Side-chain recognition between a minibinder and acylphosphatase

The target, an acylphosphatase from a bony vertebrate: FVKTPPWRDAFCMETNDSKNRFTMSTARLHSVDYEIFGDVQGVFFRKYTEEQGRKLGVVGWVKNTPKGTVVGQVQGSPEKVAIMKNWLRNVGSPMSQIDEARFSNEKEVPSLEFTNF

The starting binder, 93 residues long: LDLERLISLRDPAEIRRYALAMIDEMVRAARAGDEAEFARLVKIEQAYSRKVPAARYAGFIELLVERRDRFPERYHEFVDVRKRKIQRRLAAL

Predicted starting complex, target first:
């Protein structure tokens, strides 16, 4: 082994199981908050968001706000979070019309804060 | 039913008749579980809301709200959200 920058991905055993494990889970997890503006309530947006999150393997939550928007959080691998953000901005539910998606509090987290969507 | 016809009408009686026909089709599609047709009609309604004055769209929503109970229960949120949306829009005038 040659030491490199801190591990960012999961690492499995490089030798047999009888040796000290040189494994370090370095999978990076991202979290982002979102608020979606437009015709996004009463159009099954929450249902489709939960479905998309399960499909991608991200976790989080989604709810309607009194002012007519949809808000929530998404957590998972950086790649999966990026895919989910694109879906929230550009796709949404079939009946929705997305005028704007705002993302905030984008950060790395040490562990997932939710178990599912 | 199409958007060009709905926005081109000027006679209040014709506007009302066409709006009711559109709402009747929304109810039919919702009762039939025809999500594709319901979504198609909603896209027309969304475009209508952007292309006509708030008062004219409010007239459409009044007709929709009056017929709320004709929709299956799972679609009542659609109607209720539309009512709140137009109420906010009119309050901002």
């Amino acid at each position: 082994f040659v030491k490199t920058p801190p591990w960012r991905d999961a690492f499995c055993m490089e030798t047999n199981d009888s040796k000290n494990r040189f494994t370090m889970s370095t999978a990076r997890l991202h979290s982002v908050d979102y608020e979606i503006f437009g015709d996004v309530q009463g159009v099954f947006f929450r249902k489709y968001t939960e479905e998309q999150g399960r499909k991608l393997g991200v976790v989080g939550w989604v709810k309607n706000t009194p002012k007519g928007t949809v808000v929530g959080q998404v957590q998972g691998s950086p790649e999966k979070v990026a895919i989910m953000k694109n879906w929230l901005r550009n796709v949404g539910s079939p009946m929705s019309q997305i005028d704007e998606a705002r993302f905030s509090n984008e950060k790395e987290v040490p562990s997932l804060e939710f178990t599912n969507f | 039913l199409d958007l060009e016809r709905l926005i081109s009408l000027r006679d209040p009686a014709e506007i009302r008749r066409y709006a009711l026909a559109m709402i009747d089709e929304m109810v039919r599609a919702a009762r039939a579980g025809d999500e594709a047709e319901f979504a198609r009609l909603v896209k027309i309604e969304q475009a209508y809301s952007r292309k006509v004055p708030a008062a004219r769209y409010a007239g459409f929503i009044e007709l929709l709200v009056e017929r709320r109970d004709r929709f299956p229960e799972r679609y009542h949120e659609f109607v209720d959200v539309r009512k709140r949306k137009i109420q906010r829009r009119l309050a901002a005038l």

The site on the target combines strand residues Gly38, Asp39, Gln97 and Asp99 with loops that include Gln41 to Phe44 and Pro94 to Ser96. The aspartates offer negative charge, while Val43, Phe44 and Met95 offer nonpolar surface. The binder faces this site with its third and fifth helices. Every structure and binding outcome here comes from prediction, not measurement.

1. Binder Gln46 changes to Tyr and Leu63 to Val. Gln46 hydrogen-bonds to target Asp39 and the backbone of Met95, while Leu63 has no lasting target contact. According to the prediction, the variant binds better than the starting design, and it becomes the running best. Tyr46 lies against target Asp39 and Gln97 and hydrogen-bonds to Asp99, although binder Val42 loosens from target Met95. The broad ring probably covers the strands better than glutamine does, but its effect cannot be separated from that of Val63.

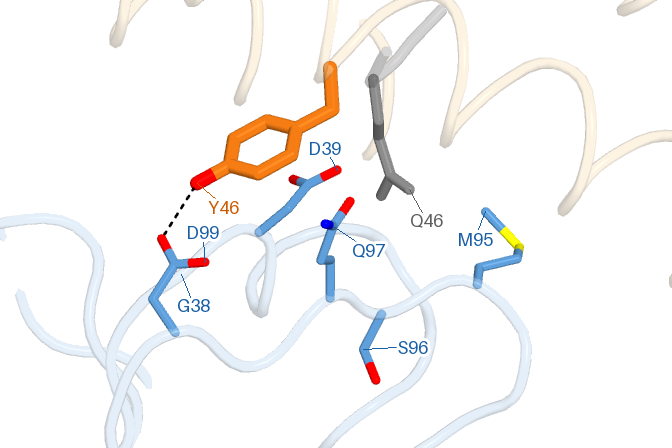
Gln46 to Tyr near target Asp39, Met95, Gln97 and Asp99, with the old side chain gray, the new one orange and target residues blue. Only one of the repeated predictions is pictured each time, with dashes for its possible hydrogen bonds; the description keeps to bonds found in a majority of the models.

2. Binder Tyr46 changes to Lys, Phe78 to His and Val81 to Asn. Tyr46 covers the target strands, Phe78 grazes target Gly42 and Met95, and Val81 rests on target Gln41. If tested, this variant should come out far behind the running best. The model finds no reliable placement for it. Exchanging aromatic and aliphatic surface for more polar groups may be the cause, though no single substitution can be blamed.

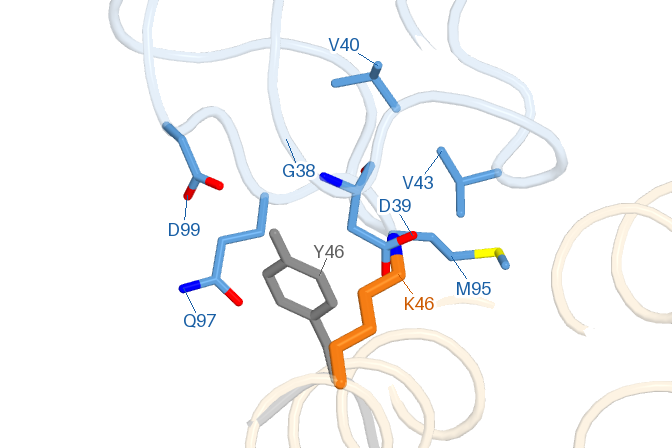
Tyr46 to Lys, overlaid on the earlier pose, with target Asp39, Met95, Gln97 and Asp99.

3. Binder Glu35, which hydrogen-bonds to target Tyr48, changes to Arg, and Phe78, lightly touching target Gly42 and Met95, changes to Leu. From what the model says, the pair likely diminishes binding greatly. No dependable complex emerges, so the charge reversal, the loss of the ring, or both could be responsible.

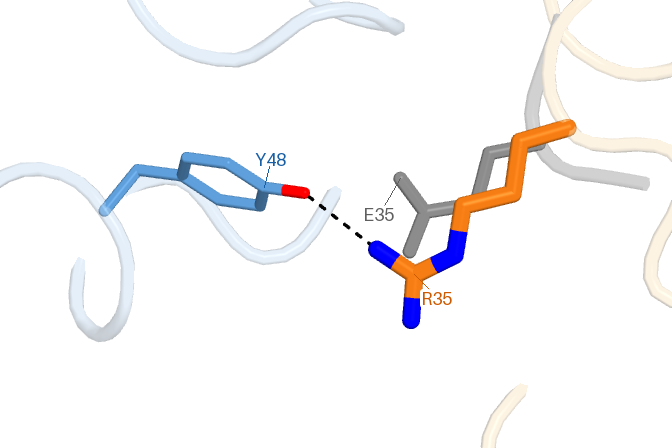
Glu35 to Arg beside target Tyr48.

4. Binder Val42 changes to Leu and Tyr46 to Lys. Val42 only brushes target Asp39 and Met95, whereas Tyr46 meets target Asp39, Gln97 and Asp99. With these substitutions in place, the target is predicted to be engaged far worse than by the running best. The bound arrangement is uncertain. Lysine might seem suited to the nearby aspartates, but its flexible chain may be a poor replacement for a flat ring. The larger Leu42 could also contribute.

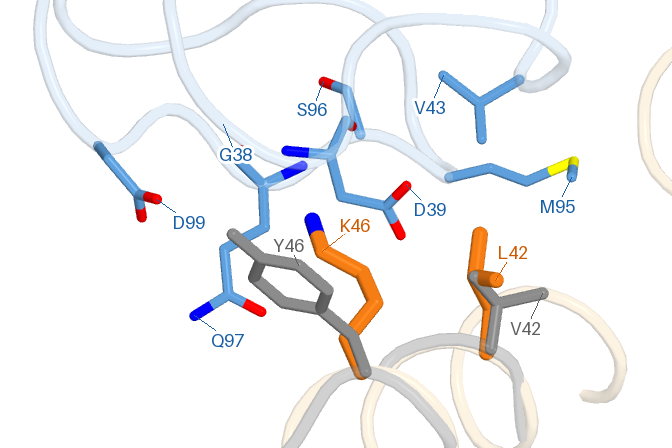
Tyr46 to Lys and Val42 to Leu, overlaid on the earlier pose, with target Asp39, Met95 and Gln97.

5. Binder Lys43 changes to Thr, Tyr46 to Lys and Glu77 to His. Lys43 skims target Pro94, Ser96 and Gln97, and Tyr46 lies across the strands. Glu77 touches target Gly42, forms a salt bridge with target Arg46 and hydrogen-bonds to target Asn64. According to the prediction, the variant binds far worse than the running best. Its contacts cannot be assigned. Lys46 is shared with steps 2 and 4, which makes it a suspect, although it appears alone in none of them.

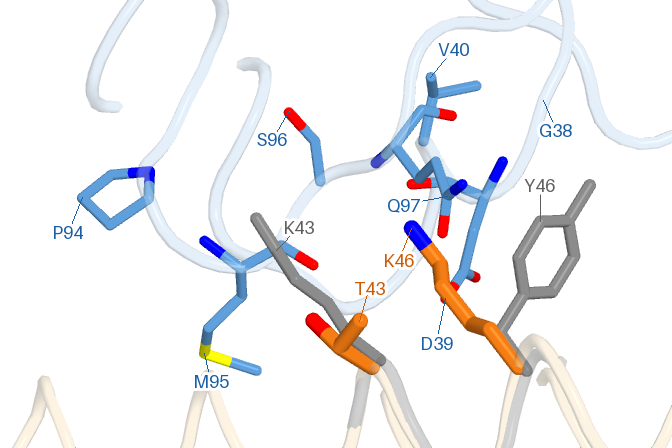
Tyr46 to Lys and Lys43 to Thr, overlaid on the earlier pose, with target Asp39, Pro94, Ser96 and Gln97.

6. Binder Glu45 changes to Leu and Val52 to Lys. Glu45 sits close to the like charge of target Asp39, and Val52, in a loop, makes no regular target contact. If tested, the variant is expected to come out far ahead of the running best, and both substitutions are carried forward. Neither new residue holds the target, but binder Arg50 now forms a salt bridge with target Asp39. Binder Tyr46 trades its hydrogen bond to target Asp99 for one to the Met95 backbone and also meets Ser96, while binder Ala39 leaves target Met95. Relief of charge repulsion is a plausible explanation, though Lys52 may share the credit.

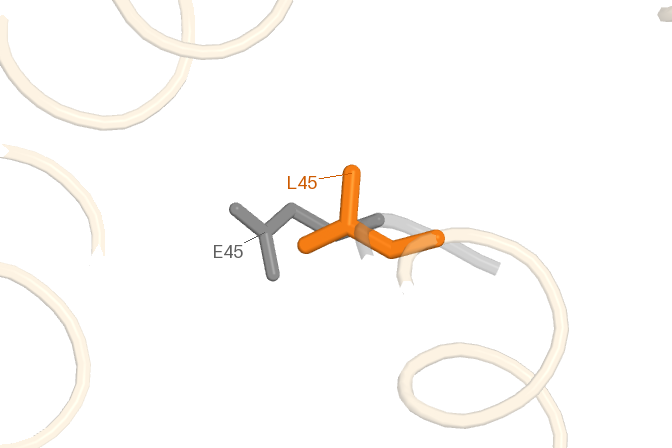
Glu45 to Leu, with no target residue near enough to be drawn.

7. Binder Phe78 changes to Arg, Arg82 to Phe and Arg88 to Lys. Phe78 now nestles against target Val43 and Met95. Arg82 pairs with target Asp39 and hydrogen-bonds to the Gln41 backbone, and Arg88 bonds to the backbone of target Pro66. From what the model says, these substitutions likely weaken binding severely. No trustworthy complex is obtained. Putting a charge against a nonpolar patch and a nonpolar ring against a carboxylate probably mismatches both parts of the site.

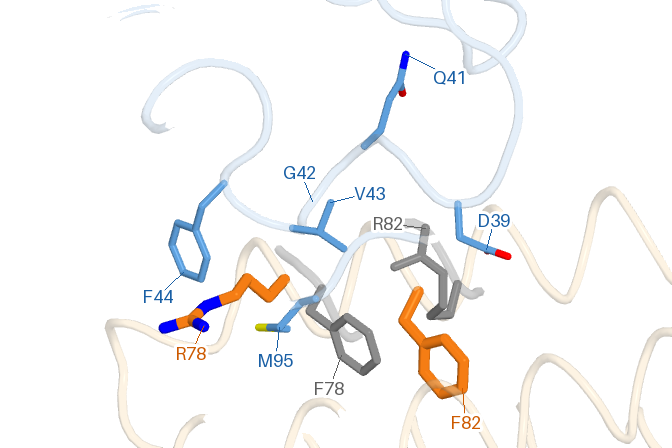
Phe78 to Arg and Arg82 to Phe, overlaid on the earlier pose, with target Asp39, Gln41, Val43 and Met95.

8. Binder His76, which has no lasting target contact, changes to Ala, and Val81, which rests on target Gln41 and Gly42, changes to Asn. With this pair in place, modelled engagement is worse than for the running best. Asn81 touches the same residues, but the salt bridges from binder Glu77 to target Arg46 and from binder Lys85 to target Asp39 disappear, and binder Phe78 leaves target Val43. Binder Lys85 and Arg88 settle against target Asp39 and Lys67, respectively. A polar residue at 81 may shift how the helix sits, though Ala76 could also play a part.

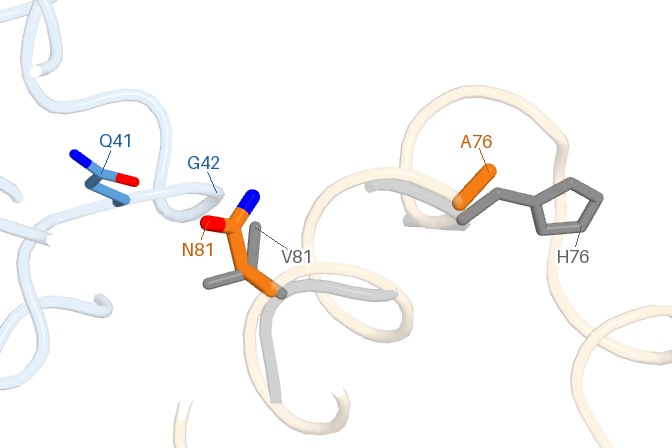
Val81 to Asn and His76 to Ala, with target Gln41 and Gly42.

9. Binder Lys43 changes to Met and Phe78 to Leu. Lys43 hydrogen-bonds to the backbone of target Ser96, and Phe78 contacts target Val43 and Met95. According to the prediction, the variant binds much worse than the running best. It cannot be placed with confidence. Methionine cannot donate the lysine's hydrogen bond, and the recurrence of Leu78 from step 3 suggests that hydrophobicity without the ring's size and shape is insufficient.

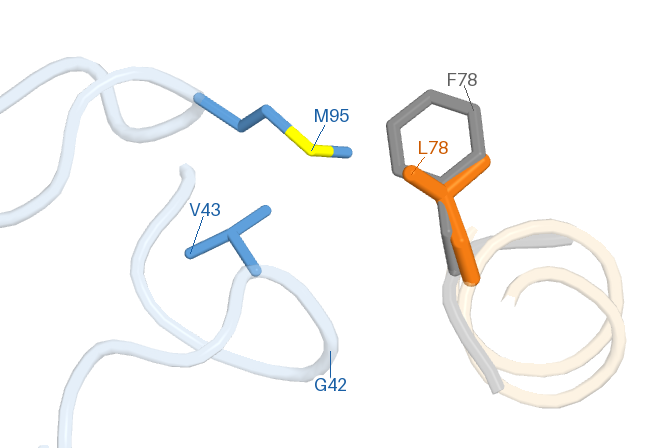
Phe78 to Leu, overlaid on the earlier pose, with target Gly42, Val43 and Met95.

10. Binder Tyr46 changes to Arg, Val81 to Asn and Lys85 to Arg. Tyr46 spans target Asp39 and Met95 to Gln97, Val81 meets target Gln41 and Gly42, and Lys85 bonds to target Asp39 and the Gly38 backbone. If tested, this combination should fall far behind the running best. The model leaves its position unresolved. Arginine may replace tyrosine no better than lysine does, but Asn81 is already under suspicion and the effect of Arg85 is unknown.

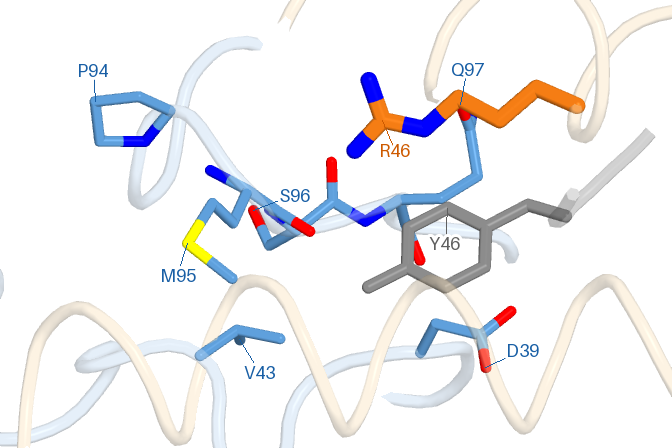
Tyr46 to Arg, overlaid on the earlier pose, with target Asp39, Met95, Ser96 and Gln97.

11. Binder Leu1 changes to Met, Arg10 to Glu and Phe71 to Leu. All lie in loops without persistent target contact. From what the model says, the set likely enhances binding, and it becomes the running best. The new residues also stay off the target. Elsewhere, binder Arg50 gains contact with target Gln97, and binder Glu77 loses its salt bridge to target Arg46. These contacts do not explain the gain.

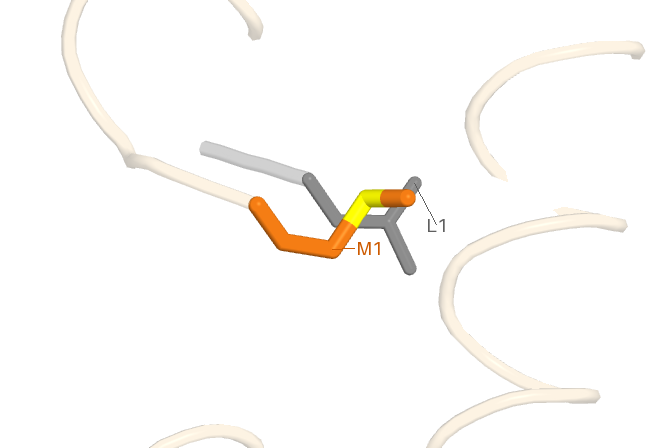
Leu1 to Met, with no target residue near enough to be drawn.

12. Binder Val81, resting on target Gln41, changes to Ser, and Lys85, bonded to target Asp39 and the Gly38 backbone, changes to Tyr. With these in place, the target is predicted to be engaged far worse than by the running best. Ser81 hydrogen-bonds to the backbone of target Gln41, but binder Arg82 loses its own bond there. Tyr85 merely grazes target Asp39, and binder Arg50 leaves target Gln97. The new hydrogen bond apparently cannot offset the lost salt bridge and packing.

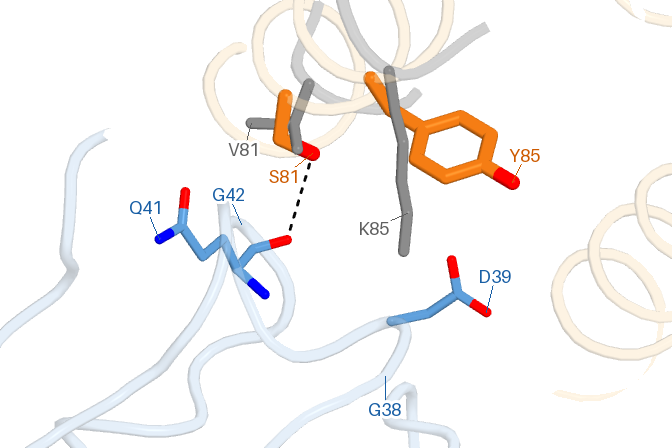
Val81 to Ser and Lys85 to Tyr, with target Gly38, Asp39, Gln41 and Gly42.

13. Binder Arg50 changes to His, Phe78 to Ile and Arg82 to Met. Arg50 forms salt bridges with target Asp39 and Asp99, Phe78 covers target Val43 and Met95, and Arg82 holds target Asp39 and the Gln41 backbone. According to the prediction, the variant binds far worse than the running best. No credible bound geometry results. It probably suffers from removing positive charge opposite the aspartates, from losing the ring, or from both.

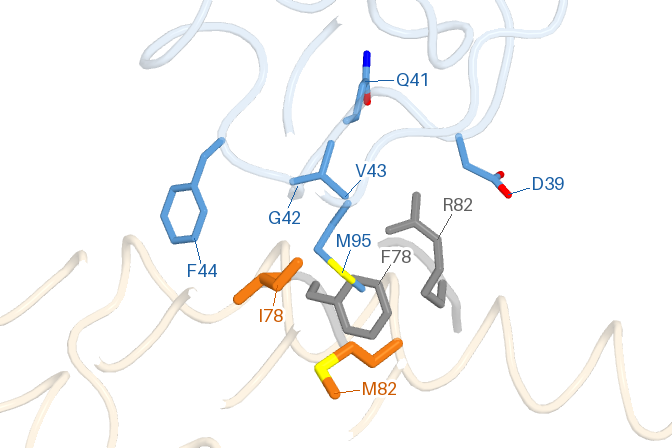
Phe78 to Ile and Arg82 to Met, with target Asp39, Gln41, Val43 and Met95.

14. Binder Phe38, which leans on target Met95, changes to Val, and Glu77, which touches target Gly42, changes to Asp. If tested, the variant should come out about level with the running best, which is retained. Val38 still reaches target Met95, now joined by binder Val42, while Asp77 scarcely reaches target Gly42. Both positions seem to tolerate a smaller side chain of similar character.

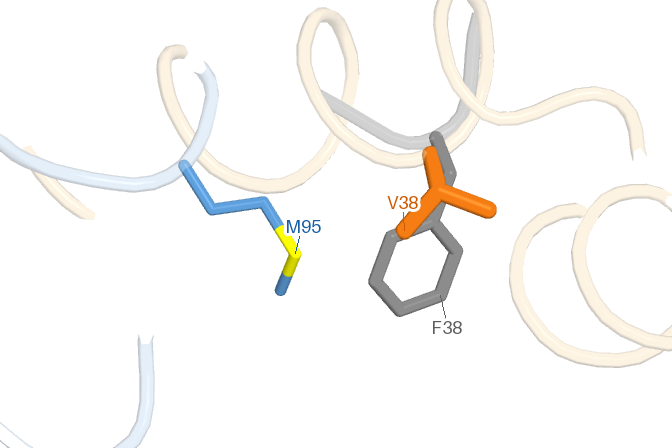
Phe38 to Val beside target Met95.

15. Binder Arg50 changes to Asn and Glu77 to His. Arg50 links target Asp39 and Asp99 and lies along Gln97, while Glu77 meets target Gly42. From what the model says, the pair likely diminishes binding. His77 preserves the contact with target Gly42, but Asn50 loses the salt bridges and only brushes target Gln97. The short, neutral side chain at 50 is therefore the likelier cause.

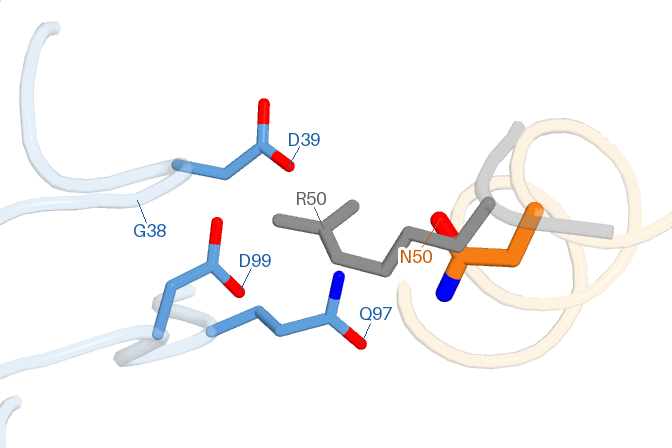
Arg50 to Asn, with target Gly38, Asp39, Gln97 and Asp99.

16. Binder Tyr75 changes to Leu and Arg82 to Lys. Tyr75 lies against target Phe44 and Met95, and Arg82 bonds to target Asp39 and the Gln41 backbone. With these in place, predicted engagement is far worse than for the running best. The model settles on no convincing complex. Lysine keeps the charge but lacks the branched guanidinium group that can serve several partners, and leucine offers less surface than tyrosine. Either loss might account for the result.

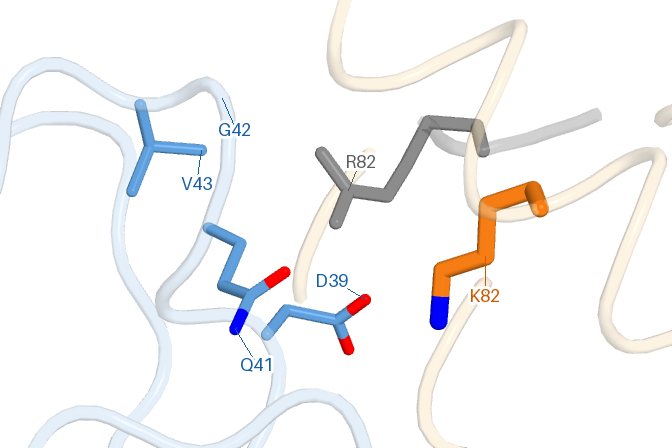
Arg82 to Lys, overlaid on the earlier pose, with target Asp39, Gln41, Gly42 and Val43.

The best design overall comes from step 11 and is predicted to bind far better than the start, with a confidently modelled interface. It carries Gln46 to Tyr, Leu63 to Val, Glu45 to Leu, Val52 to Lys, Leu1 to Met, Arg10 to Glu and Phe71 to Leu.

Its sequence: MDLERLISLEDPAEIRRYALAMIDEMVRAARAGDEAEFARLVKILYAYSRKKPAARYAGFIEVLVERRDRLPERYHEFVDVRKRKIQRRLAAL

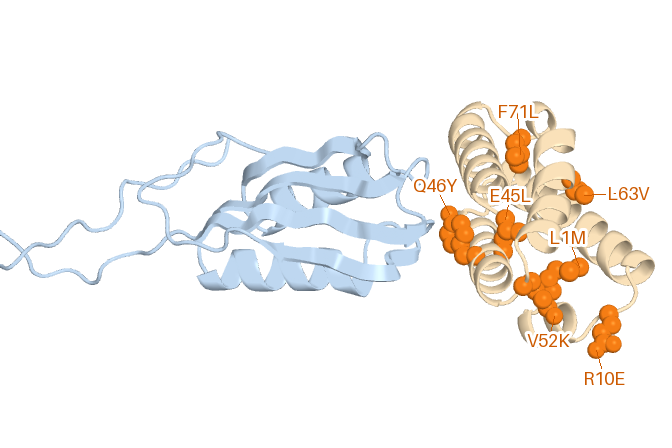
The final complex, with the target pale blue, the binder pale orange and side chains that differ from the start as orange spheres.

The predictions favor a binder that surrounds target Asp39 with positive charge. Binder Arg50, Arg82 and Lys85 all pair with it, while also reaching target Asp99, the Gln41 backbone and the Gly38 backbone, respectively. The predictions also favor aromatic rings around target Met95: binder Tyr46 extending toward the strands, Tyr75 toward target Phe44 and Phe78 toward target Val43. A compact nonpolar residue at binder position 81 appears to suit target Gln41, whereas binder positions 38 and 77 seem more permissive.

Because the substitutions come in groups, each of these assignments is an inference. On that footing, the predictions favor avoiding an acidic residue at binder position 45, a basic one at 46 and a polar one at 81, and they argue against giving up the phenyl ring at 78 or the positive charges that face target Asp39.